# Round-by-round design of a nanobody against a WH2 domain-containing protein

The target was a WH2 domain-containing protein from Agaricomycetes, possibly one domain of it. The binder was a nanobody (VHH). Structures and outcomes alike were computed from models, not measured at the bench.

Target sequence: MPSKLAFLQALIIELGLYTSMPSLPNSLRAAKAVLKSQVFLNVRDYLAVRQQGVDALREVMHPSRSALMREIRGGKKAPRKTVKDRGLDVLLVTCYR

Starting design: QVQLQESGGGLVQAGGSLRLSCAASEHAYSILILGWFRQAPGKEREFVAAITRNPTFTYYADSVKGRFTISRDNAKRTQYLQMSSLKPEDTAVYYCAAFGLFFRSGKGEPKFYWGQGTQVTVSS

The predicted pose of the binder on its target:
Amino acid sequence: MPSKLAFLQALIIELGLYTSMPSLPNSLRAAKAVLKSQVFLNVRDYLAVRQQGVDALREVMHPSRSALMREIRGGKKAPRKTVKDRGLDVLLVTCYR
Amino acid sequence: QVQLQESGGGLVQAGGSLRLSCAASEHAYSILILGWFRQAPGKEREFVAAITRNPTFTYYADSVKGRFTISRDNAKRTQYLQMSSLKPEDTAVYYCAAFGLFFRSGKGEPKFYWGQGTQVTVSS
């Protein structure tokens, strides 16, 4: 089982968001900050496409936090418990706070 | 399902070079991201380097950037970590890693595999 930091580092790498980054974050706090600032993903879209691979996941990501929040304020959201039960809550919970 | 075996560790003088190798069992190799982590005594395991496949990108920890190079040879199902300008601070057990947190097959479970580790000791 990887550490929480190693898991978040692997997630950042697999999502491919940081080709221009000087380096990967090397602390849990920094890794969480990167994911929360760069990944704007509605949990309902994640649940609909999660078994189709990372490319499908990228297709449903929003370009900004405000775009995601407009969608959520329009009523498109999933129960928080369902998100936490999948073990990706650090990535997905940003849309509920 | 994926077994990883490191080799190439040893004792080396500061300023020296070593090449670590990691052989992977079978075709799980084809879609996984490959990498290296290290652990010094009394410290947590830390990221060193990773390489993706399609497209190929490399990632390095700040402490090794410019001195270490990760590569892969898909025909041999092997990844390498070329270490140069080694410092006593690089002394650690180096672990080969392979991971894939999202799969096309839709199984959904994250995969994260570790090798057994190989010791690298850099003397001053």

Residues are numbered sequentially along each chain. In its modelled pose, the starting binder lay against a helical stretch of the target running from A6 to E14 and reached the loop at P22, S23 and L24. CDR3 covered most of the helix: binder F99 met A10, L101 nestled among F7, A10, L11 and E14, F102 reached L11, E14 and L57, P110 met F7, and F112 covered P2 and A6. The backbones of L101 and F102 also hydrogen-bonded to E14. I33 in CDR1 touched I13 and E14, while Y59 in CDR2 touched I13 and L24. From the framework, F37 met A6, F47 met I13 and L24, and the side chains of D62 and K65 hydrogen-bonded to S23 and to the backbone of P22.

Each round's swaps were made together on the running best, and were carried forward only if the prediction improved.

## 1. F99N/G100A

Both swaps fell in CDR3. F99 lay against target A10, and G100 came only marginally close to E14. With F99N/G100A in place, the binder was predicted to underperform the running best. The variant's pose was too uncertain to read new contacts. A likely reason is that N99 offers a polar side chain where a greasy ring had met an alanine.

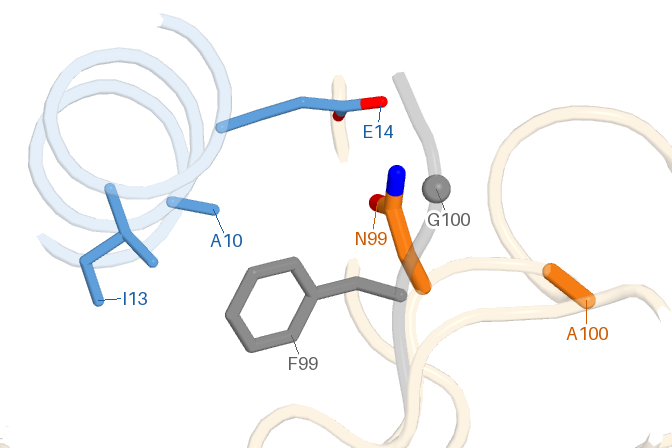
Close-up of F99N/G100A laid onto the earlier design's pose, with the old side chains gray, the new ones orange and target residues A10, I13 and E14 blue. In every panel, a dashed line is a polar contact in that particular model; a bond that most other predictions lack is treated as absent in the text.

## 2. F99I/L101M/F103T

All three positions are in CDR3. F99 met A10, L101 sat among F7, A10, L11 and E14, and F103 made slight contact with Q51. In the presence of F99I/L101M/F103T, predicted binding to the target appeared diminished. No new contacts could be assigned reliably. The loss of aromatic rings at 99 and 103 may have contributed, but the swaps were not separated.

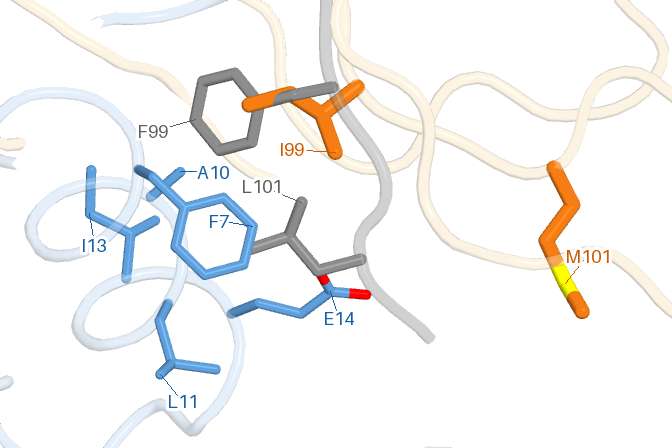
Close-up of F99I and L101M laid onto the earlier design's pose, with target residues F7, A10, L11, I13 and E14.

## 3. L101R/P110V

Here CDR3 changed at L101, which was lodged among F7, A10, L11 and E14, and at P110, which met F7. The L101R/P110V variant's modelled affinity for the target decreased sharply. Its placement was unclear. Arginine's charge probably suits the greasy surface of F7, A10 and L11 poorly, even with the acidic E14 nearby.

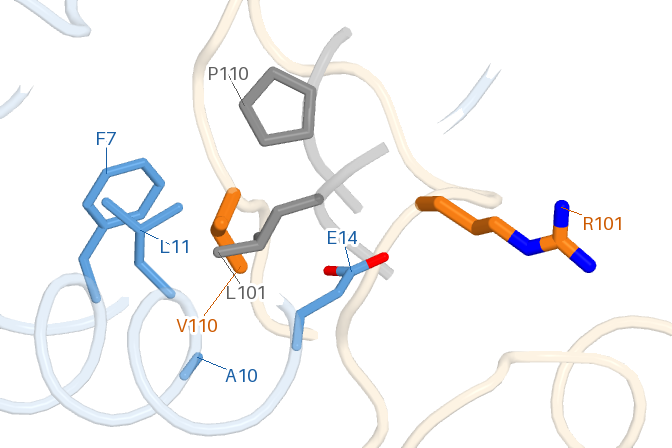
Close-up of L101R/P110V laid onto the earlier design's pose, with target residues F7, A10, L11 and E14.

## 4. L101V/F102W/R104S

This CDR3 set changed L101, in its F7, A10, L11 and E14 site; F102, which touched L11, E14 and L57; and R104, which only skimmed Q51. With L101V/F102W/R104S in place, the binder was expected to underperform the running best. The modelled pose was not trustworthy enough to describe contacts. Tryptophan's extra bulk at 102 may have been hard to accommodate, though nothing isolates it.

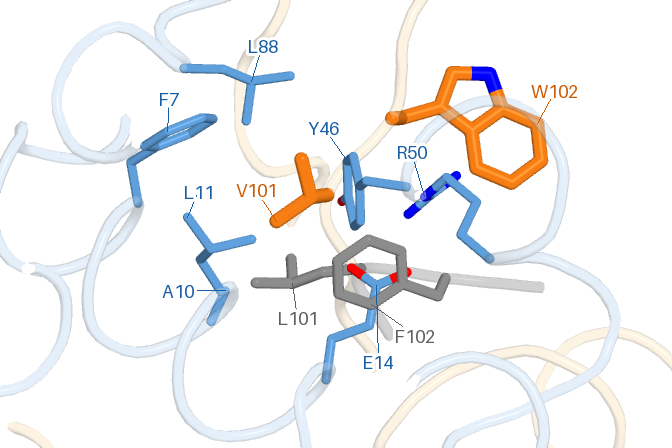
Close-up of L101V and F102W, with target residues F7, A10, L11, E14, Y46, R50 and L88.

## 5. L101F/S105T/G106D/F112Y

Of these CDR3 positions, L101 contacted F7, A10, L11 and E14, and F112 contacted P2 and A6. S105 and G106 had no lasting contact with the target. In the presence of L101F/S105T/G106D/F112Y, computed binding to the target appeared greatly diminished. The new arrangement could not be resolved. One plausible factor is the hydroxyl of Y112, a polar group brought to the greasy P2 and A6.

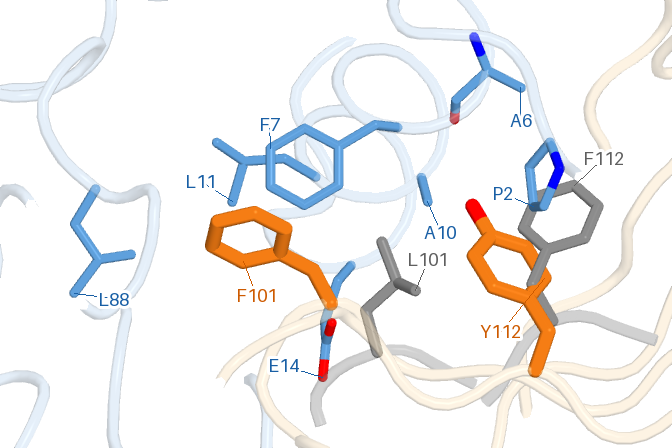
Close-up of L101F and F112Y, with target residues P2, A6, F7, A10, L11, E14 and L88.

## 6. F99V/F103Y/R104L/F112I

In CDR3, F99 met A10 and F112 met P2 and A6, while F103 and R104 each had marginal contact with Q51. The F99V/F103Y/R104L/F112I variant's predicted affinity for the target decreased strongly. Its contacts remained undefined. Replacing the rings at 99 and 112 with smaller aliphatic side chains probably reduced the greasy surface on offer.

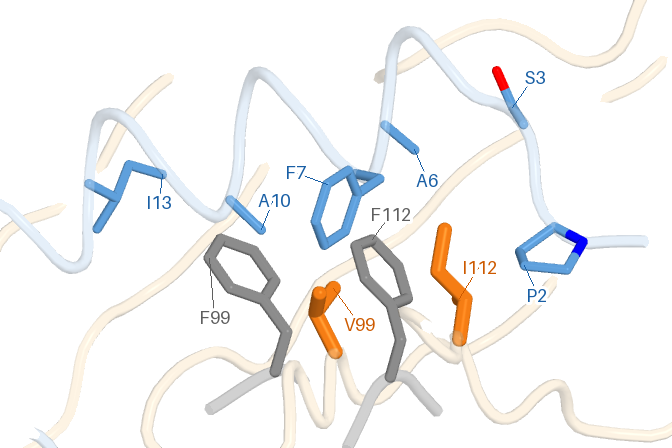
Close-up of F99V and F112I, with target residues P2, S3, A6, F7, A10 and I13.

## 7. Y59R/F112Y

This pair joined two loops: Y59 in CDR2, which lay against I13 and L24, and F112 in CDR3, which lay against P2 and A6. With Y59R/F112Y in place, the binder was predicted to underperform the running best by a wide margin. The model settled on no dependable pose. A charged arginine is a poor match for the greasy I13 and L24, a likely part of the loss.

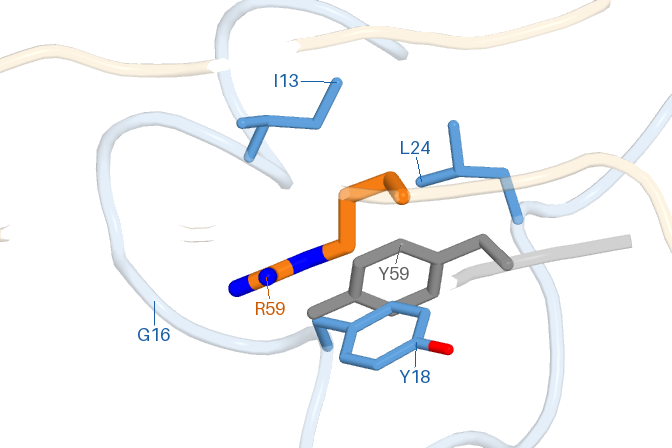
Close-up of Y59R, with target residues I13, G16, Y18 and L24.

## 8. A50V/F99A/L101V/R104N

A50 in CDR2 made minimal contact with I13. In CDR3, F99 met A10, L101 met F7, A10, L11 and E14, and R104 only just reached Q51. In the presence of A50V/F99A/L101V/R104N, modelled binding to the target appeared greatly diminished. No contact pattern emerged with confidence. Cutting F99 down to alanine removes a large greasy surface, which may account for some of the drop.

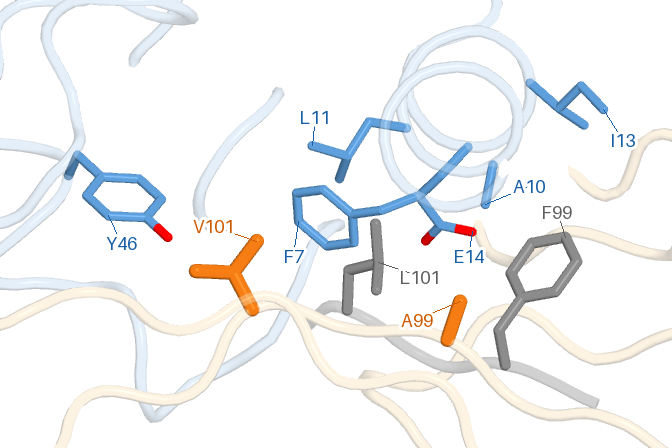
Close-up of F99A and L101V, with target residues F7, A10, L11, I13, E14 and Y46.

## 9. I33Y/G100F/F112Y

I33 in CDR1 touched I13 and E14. In CDR3, G100 grazed E14 and F112 covered P2 and A6. The I33Y/G100F/F112Y variant's expected affinity for the target decreased. The pose was again ambiguous. All three side chains grew, so crowding is a reasonable suspicion, but the set does not show where.

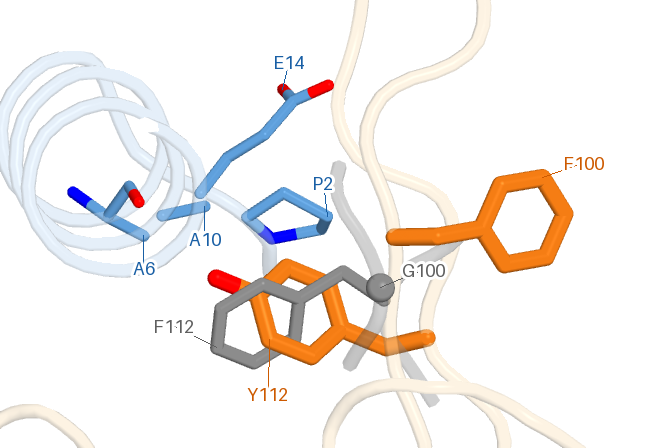
Close-up of G100F and F112Y, with target residues P2, A6, A10 and E14.

## 10. K107E/P110A

Both positions are in CDR3. K107 had no steady partner on the target, and P110 touched F7. With K107E/P110A in place, the binder was predicted to outperform the running best by a wide margin, and both swaps were carried forward. A110 kept the F7 contact, and E107 came loosely near D85 and R86. Around them, L32 gained E14, F103 gained F7, and I33 moved from E14 to A10; F47 lost I13, and the backbone bond from L101 to E14 was gone. E107 may benefit from the opposite charge of R86, but the contacts do not explain so large a gain.

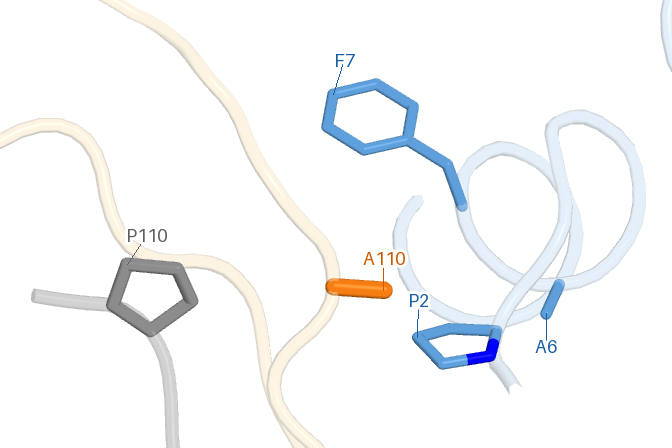
Close-up of P110A, with the old binder laid onto the new pose and target residues P2, A6 and F7.

## 11. L34G/N54S/L101V/G108F

L34 in CDR1 and N54 in CDR2 had no steady target contact. In CDR3, L101 now touched F7, A10 and L11, with a backbone hydrogen bond to R50, and G108 lightly met F7, D85 and R86. In the presence of L34G/N54S/L101V/G108F, predicted binding to the target appeared enhanced, and the whole set was carried forward. F108 reached Y46, R50, G53, V54 and L57. V101 met A10, L11 and E14, with its backbone bonded to E14, and R53 formed a salt bridge with E14. The likeliest help is the large aromatic surface at 108, where glycine had no side chain, though the swaps were not tested singly.

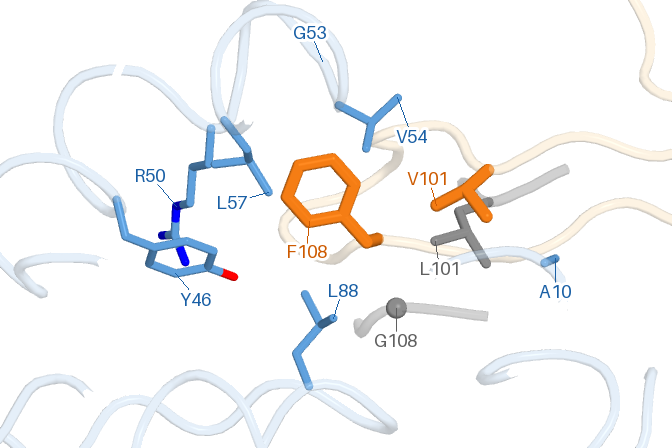
Close-up of L101V and G108F, with the old binder laid onto the new pose and target residues A10, Y46, R50, G53, V54, L57 and L88.

## 12. Y59W/F103Y/G106K/F112V

Y59 in CDR2 contacted I13, Y18 and L24. In CDR3, F103 contacted R50 and Q51, G106 brushed R50 and D85, and F112 contacted P2, A6 and A10. The Y59W/F103Y/G106K/F112V variant's computed affinity for the target decreased markedly. Its new contacts could not be read. The smaller, ring-free V112 probably covered less of the greasy patch.

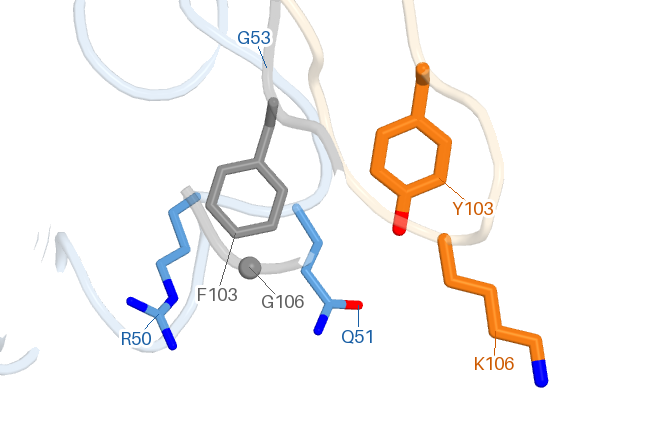
Close-up of F103Y and G106K laid onto the earlier design's pose, with target residues R50, Q51 and G53.

## 13. T52N/F57N/Y59I

These swaps all fell in CDR2. T52 lightly touched I13, F57 lay against T19, and Y59 met I13, Y18 and L24. With T52N/F57N/Y59I in place, the binder was expected to outperform the running best, and all three swaps were carried forward. I59 kept its earlier contacts and added S23, N57 touched both Y18 and T19, and N52 came slightly near Y18. The backbone of F47 gained a hydrogen bond to N26. Isoleucine is compact and greasy, which plausibly suits I13 and L24.

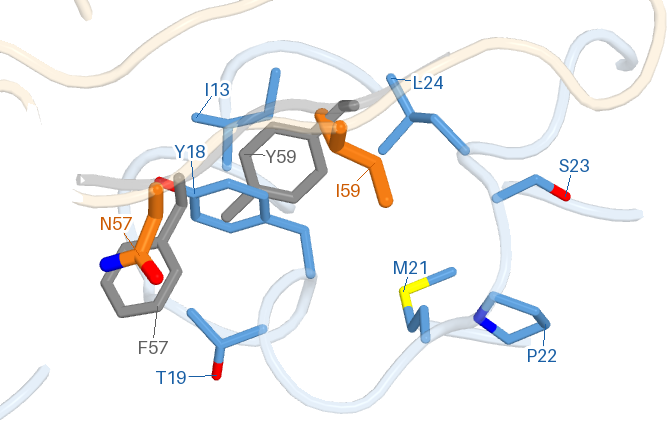
Close-up of F57N and Y59I, with target residues I13, Y18, T19, M21, P22, S23 and L24.

## 14. I33T/N57V/G100D

I33 in CDR1 met I13 and E14, N57 in CDR2 met Y18 and T19, and G100 in CDR3 passed close to E14. In the presence of I33T/N57V/G100D, modelled binding to the target appeared greatly diminished. T33 hydrogen-bonded to E14 and V57 kept only Y18, while the salt bridge from R53 to E14 disappeared. D100 sat near E14, so repulsion between two negative charges is a probable cost.

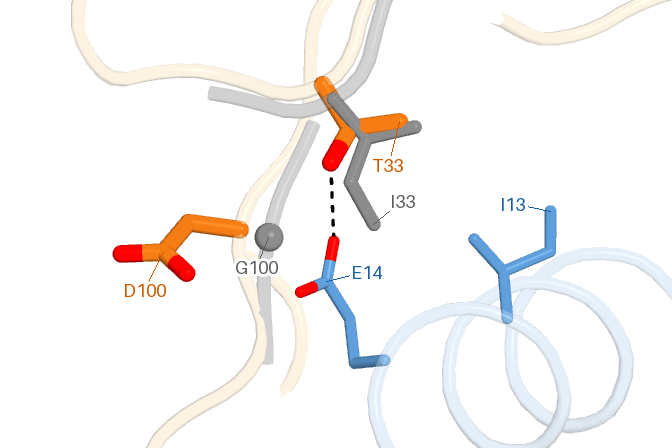
Close-up of I33T and G100D, with target residues I13 and E14.

## 15. A50F/R53L/F103E/F112I

In CDR2, A50 barely met I13 and R53 held a salt bridge with E14. In CDR3, F103 contacted R50 and Q51, and F112 contacted P2, A6 and A10. The A50F/R53L/F103E/F112I variant's predicted affinity for the target fell steeply. The binder adopted a different pose: F50 met Q9, A10 and I13, L53 met R50 and Q51, E103 paired with R44, and I112 shifted to S3 and F7. Leucine cannot replace the charge pairing R53 had with E14, a likely part of the loss.

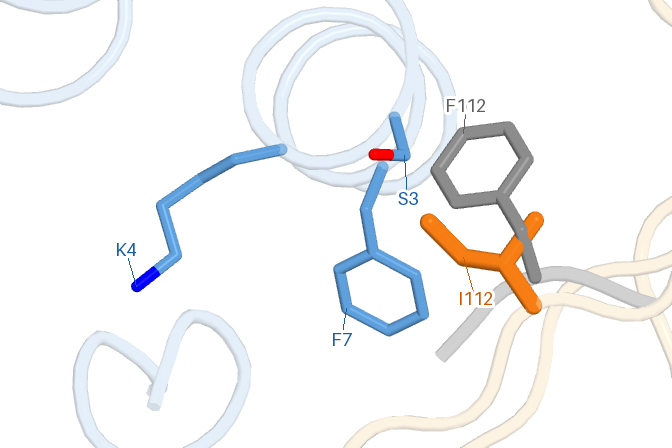
Close-up of F112I, with the old binder laid onto the new pose and target residues S3, K4 and F7.

## 16. I59Y/G100T

I59 in CDR2 touched I13, Y18, S23 and L24, and G100 in CDR3 sat at the margin of E14. With I59Y/G100T in place, the binder was predicted to underperform the running best. Y59 kept I13 and Y18 but lost S23 and L24. T100 gained a hydrogen bond to E14, while F47 lost its bond to N26 and F108 gave up R50 and G53. Tyrosine's larger, more polar side chain may suit the site by L24 less well.

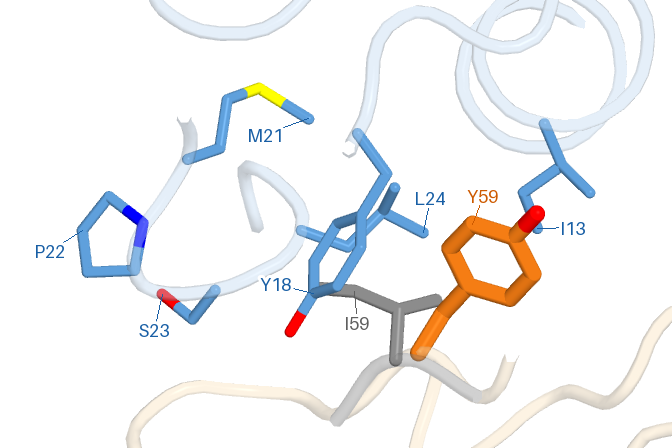
Close-up of I59Y, with target residues I13, Y18, M21, P22, S23 and L24.

## 17. I33V/F99L/G100F/F103A

I33 in CDR1 met I13 and E14. In CDR3, F99 met A10 and I13, G100 skirted E14, and F103 met R50 and Q51. In the presence of I33V/F99L/G100F/F103A, computed binding to the target appeared greatly diminished. Replacement contacts could not be identified. Three of the side chains shrank, which probably left less surface against the target.

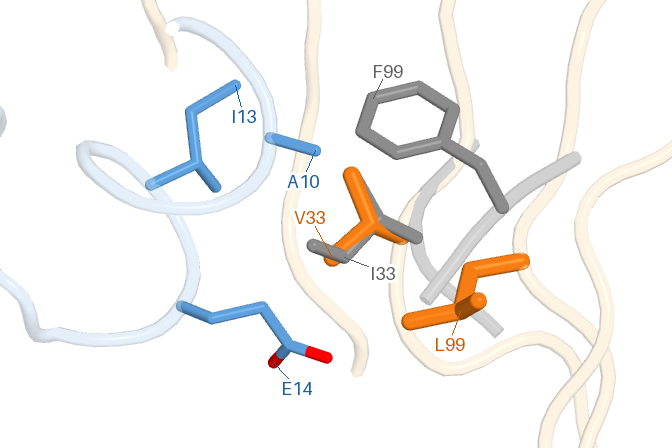
Close-up of I33V and F99L laid onto the earlier design's pose, with target residues A10, I13 and E14.

## 18. N57F/I59W/G100S

In CDR2, N57 touched Y18 and T19, and I59 touched I13, Y18, S23 and L24. G100 in CDR3 was peripheral to E14. The N57F/I59W/G100S variant's expected affinity for the target decreased severely. F57 lost steady contact. W59 kept I13, Y18 and L24, and its side chain hydrogen-bonded to the backbone of Y18, but K65 lost its bond to P22 and F47 its bond to N26. The bulk of W59 may have disturbed this edge.

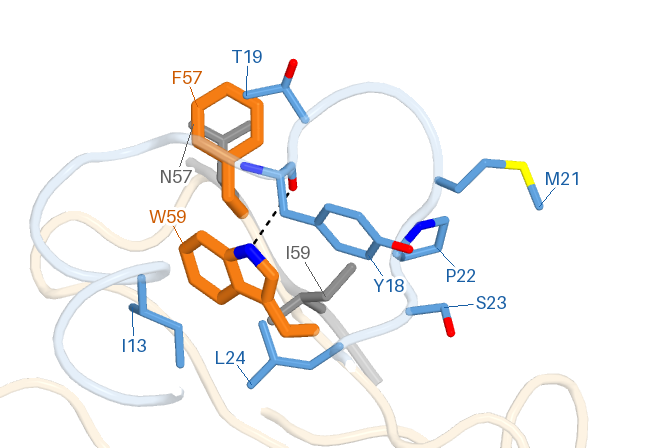
Close-up of N57F and I59W, with target residues I13, Y18, T19, M21, P22, S23 and L24.

## 19. N57H/T58R/V101W/F108H

In CDR2, N57 met Y18 and T19, and T58 slightly touched Y18. In CDR3, V101 met A10, L11 and E14, and F108 met Y46, R50, G53, V54 and L57. With N57H/T58R/V101W/F108H in place, the binder was predicted to fall far short of the running best. Its pose could not be pinned down. Histidine is smaller and more polar than phenylalanine, so H108 probably suits V54 and L57 less well.

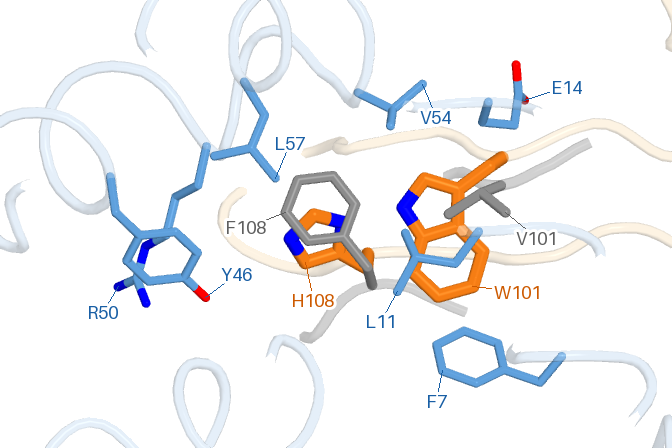
Close-up of V101W and F108H laid onto the earlier design's pose, with target residues F7, L11, E14, Y46, R50, V54 and L57.

## The overall best design

The overall best was the design from round 13, predicted to bind far better than the start. It carries T52N, F57N and Y59I in CDR2, L34G in CDR1, N54S in CDR2, and L101V, K107E, G108F and P110A in CDR3.

Final design: QVQLQESGGGLVQAGGSLRLSCAASEHAYSILIGGWFRQAPGKEREFVAAINRSPTNTIYADSVKGRFTISRDNAKRTQYLQMSSLKPEDTAVYYCAAFGVFFRSGEFEAKFYWGQGTQVTVSS

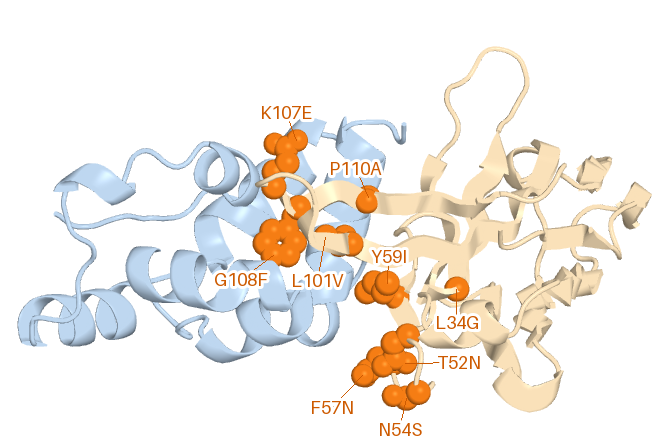
The whole final complex, with the target pale blue, the binder pale orange and the side chains that differ from the start shown as orange spheres.

## What this target wants from a binder

The predictions favor a greasy CDR3 against the target's helices. Phenylalanine is favored at 99 (by A10 and I13), 103 (by R50 and Q51) and 112 (by P2, A6 and A10): every replacement tried there came in a set that fell short, though never alone. Phenylalanine at 108 is favored across Y46, V54 and L57. Valine at 101 belongs to the best design but also appeared in weaker sets, so its value seems to depend on its surroundings. At 110, small alanine keeps F7 in reach.

Around E14, the predictions favor isoleucine at 33, arginine at 53 for its opposite charge, and glycine at 100. Along Y18 to L24, they favor compact, greasy isoleucine at 59 over tyrosine, tryptophan or arginine, and asparagine at 57. K65 and F47 also hold this edge, but neither was varied.

What to avoid, on these predictions, is charge facing the greasy helix, added negative charge beside E14, and trimming the CDR3 phenylalanines. Because swaps were always made in groups, these remain leanings rather than proven single-residue effects.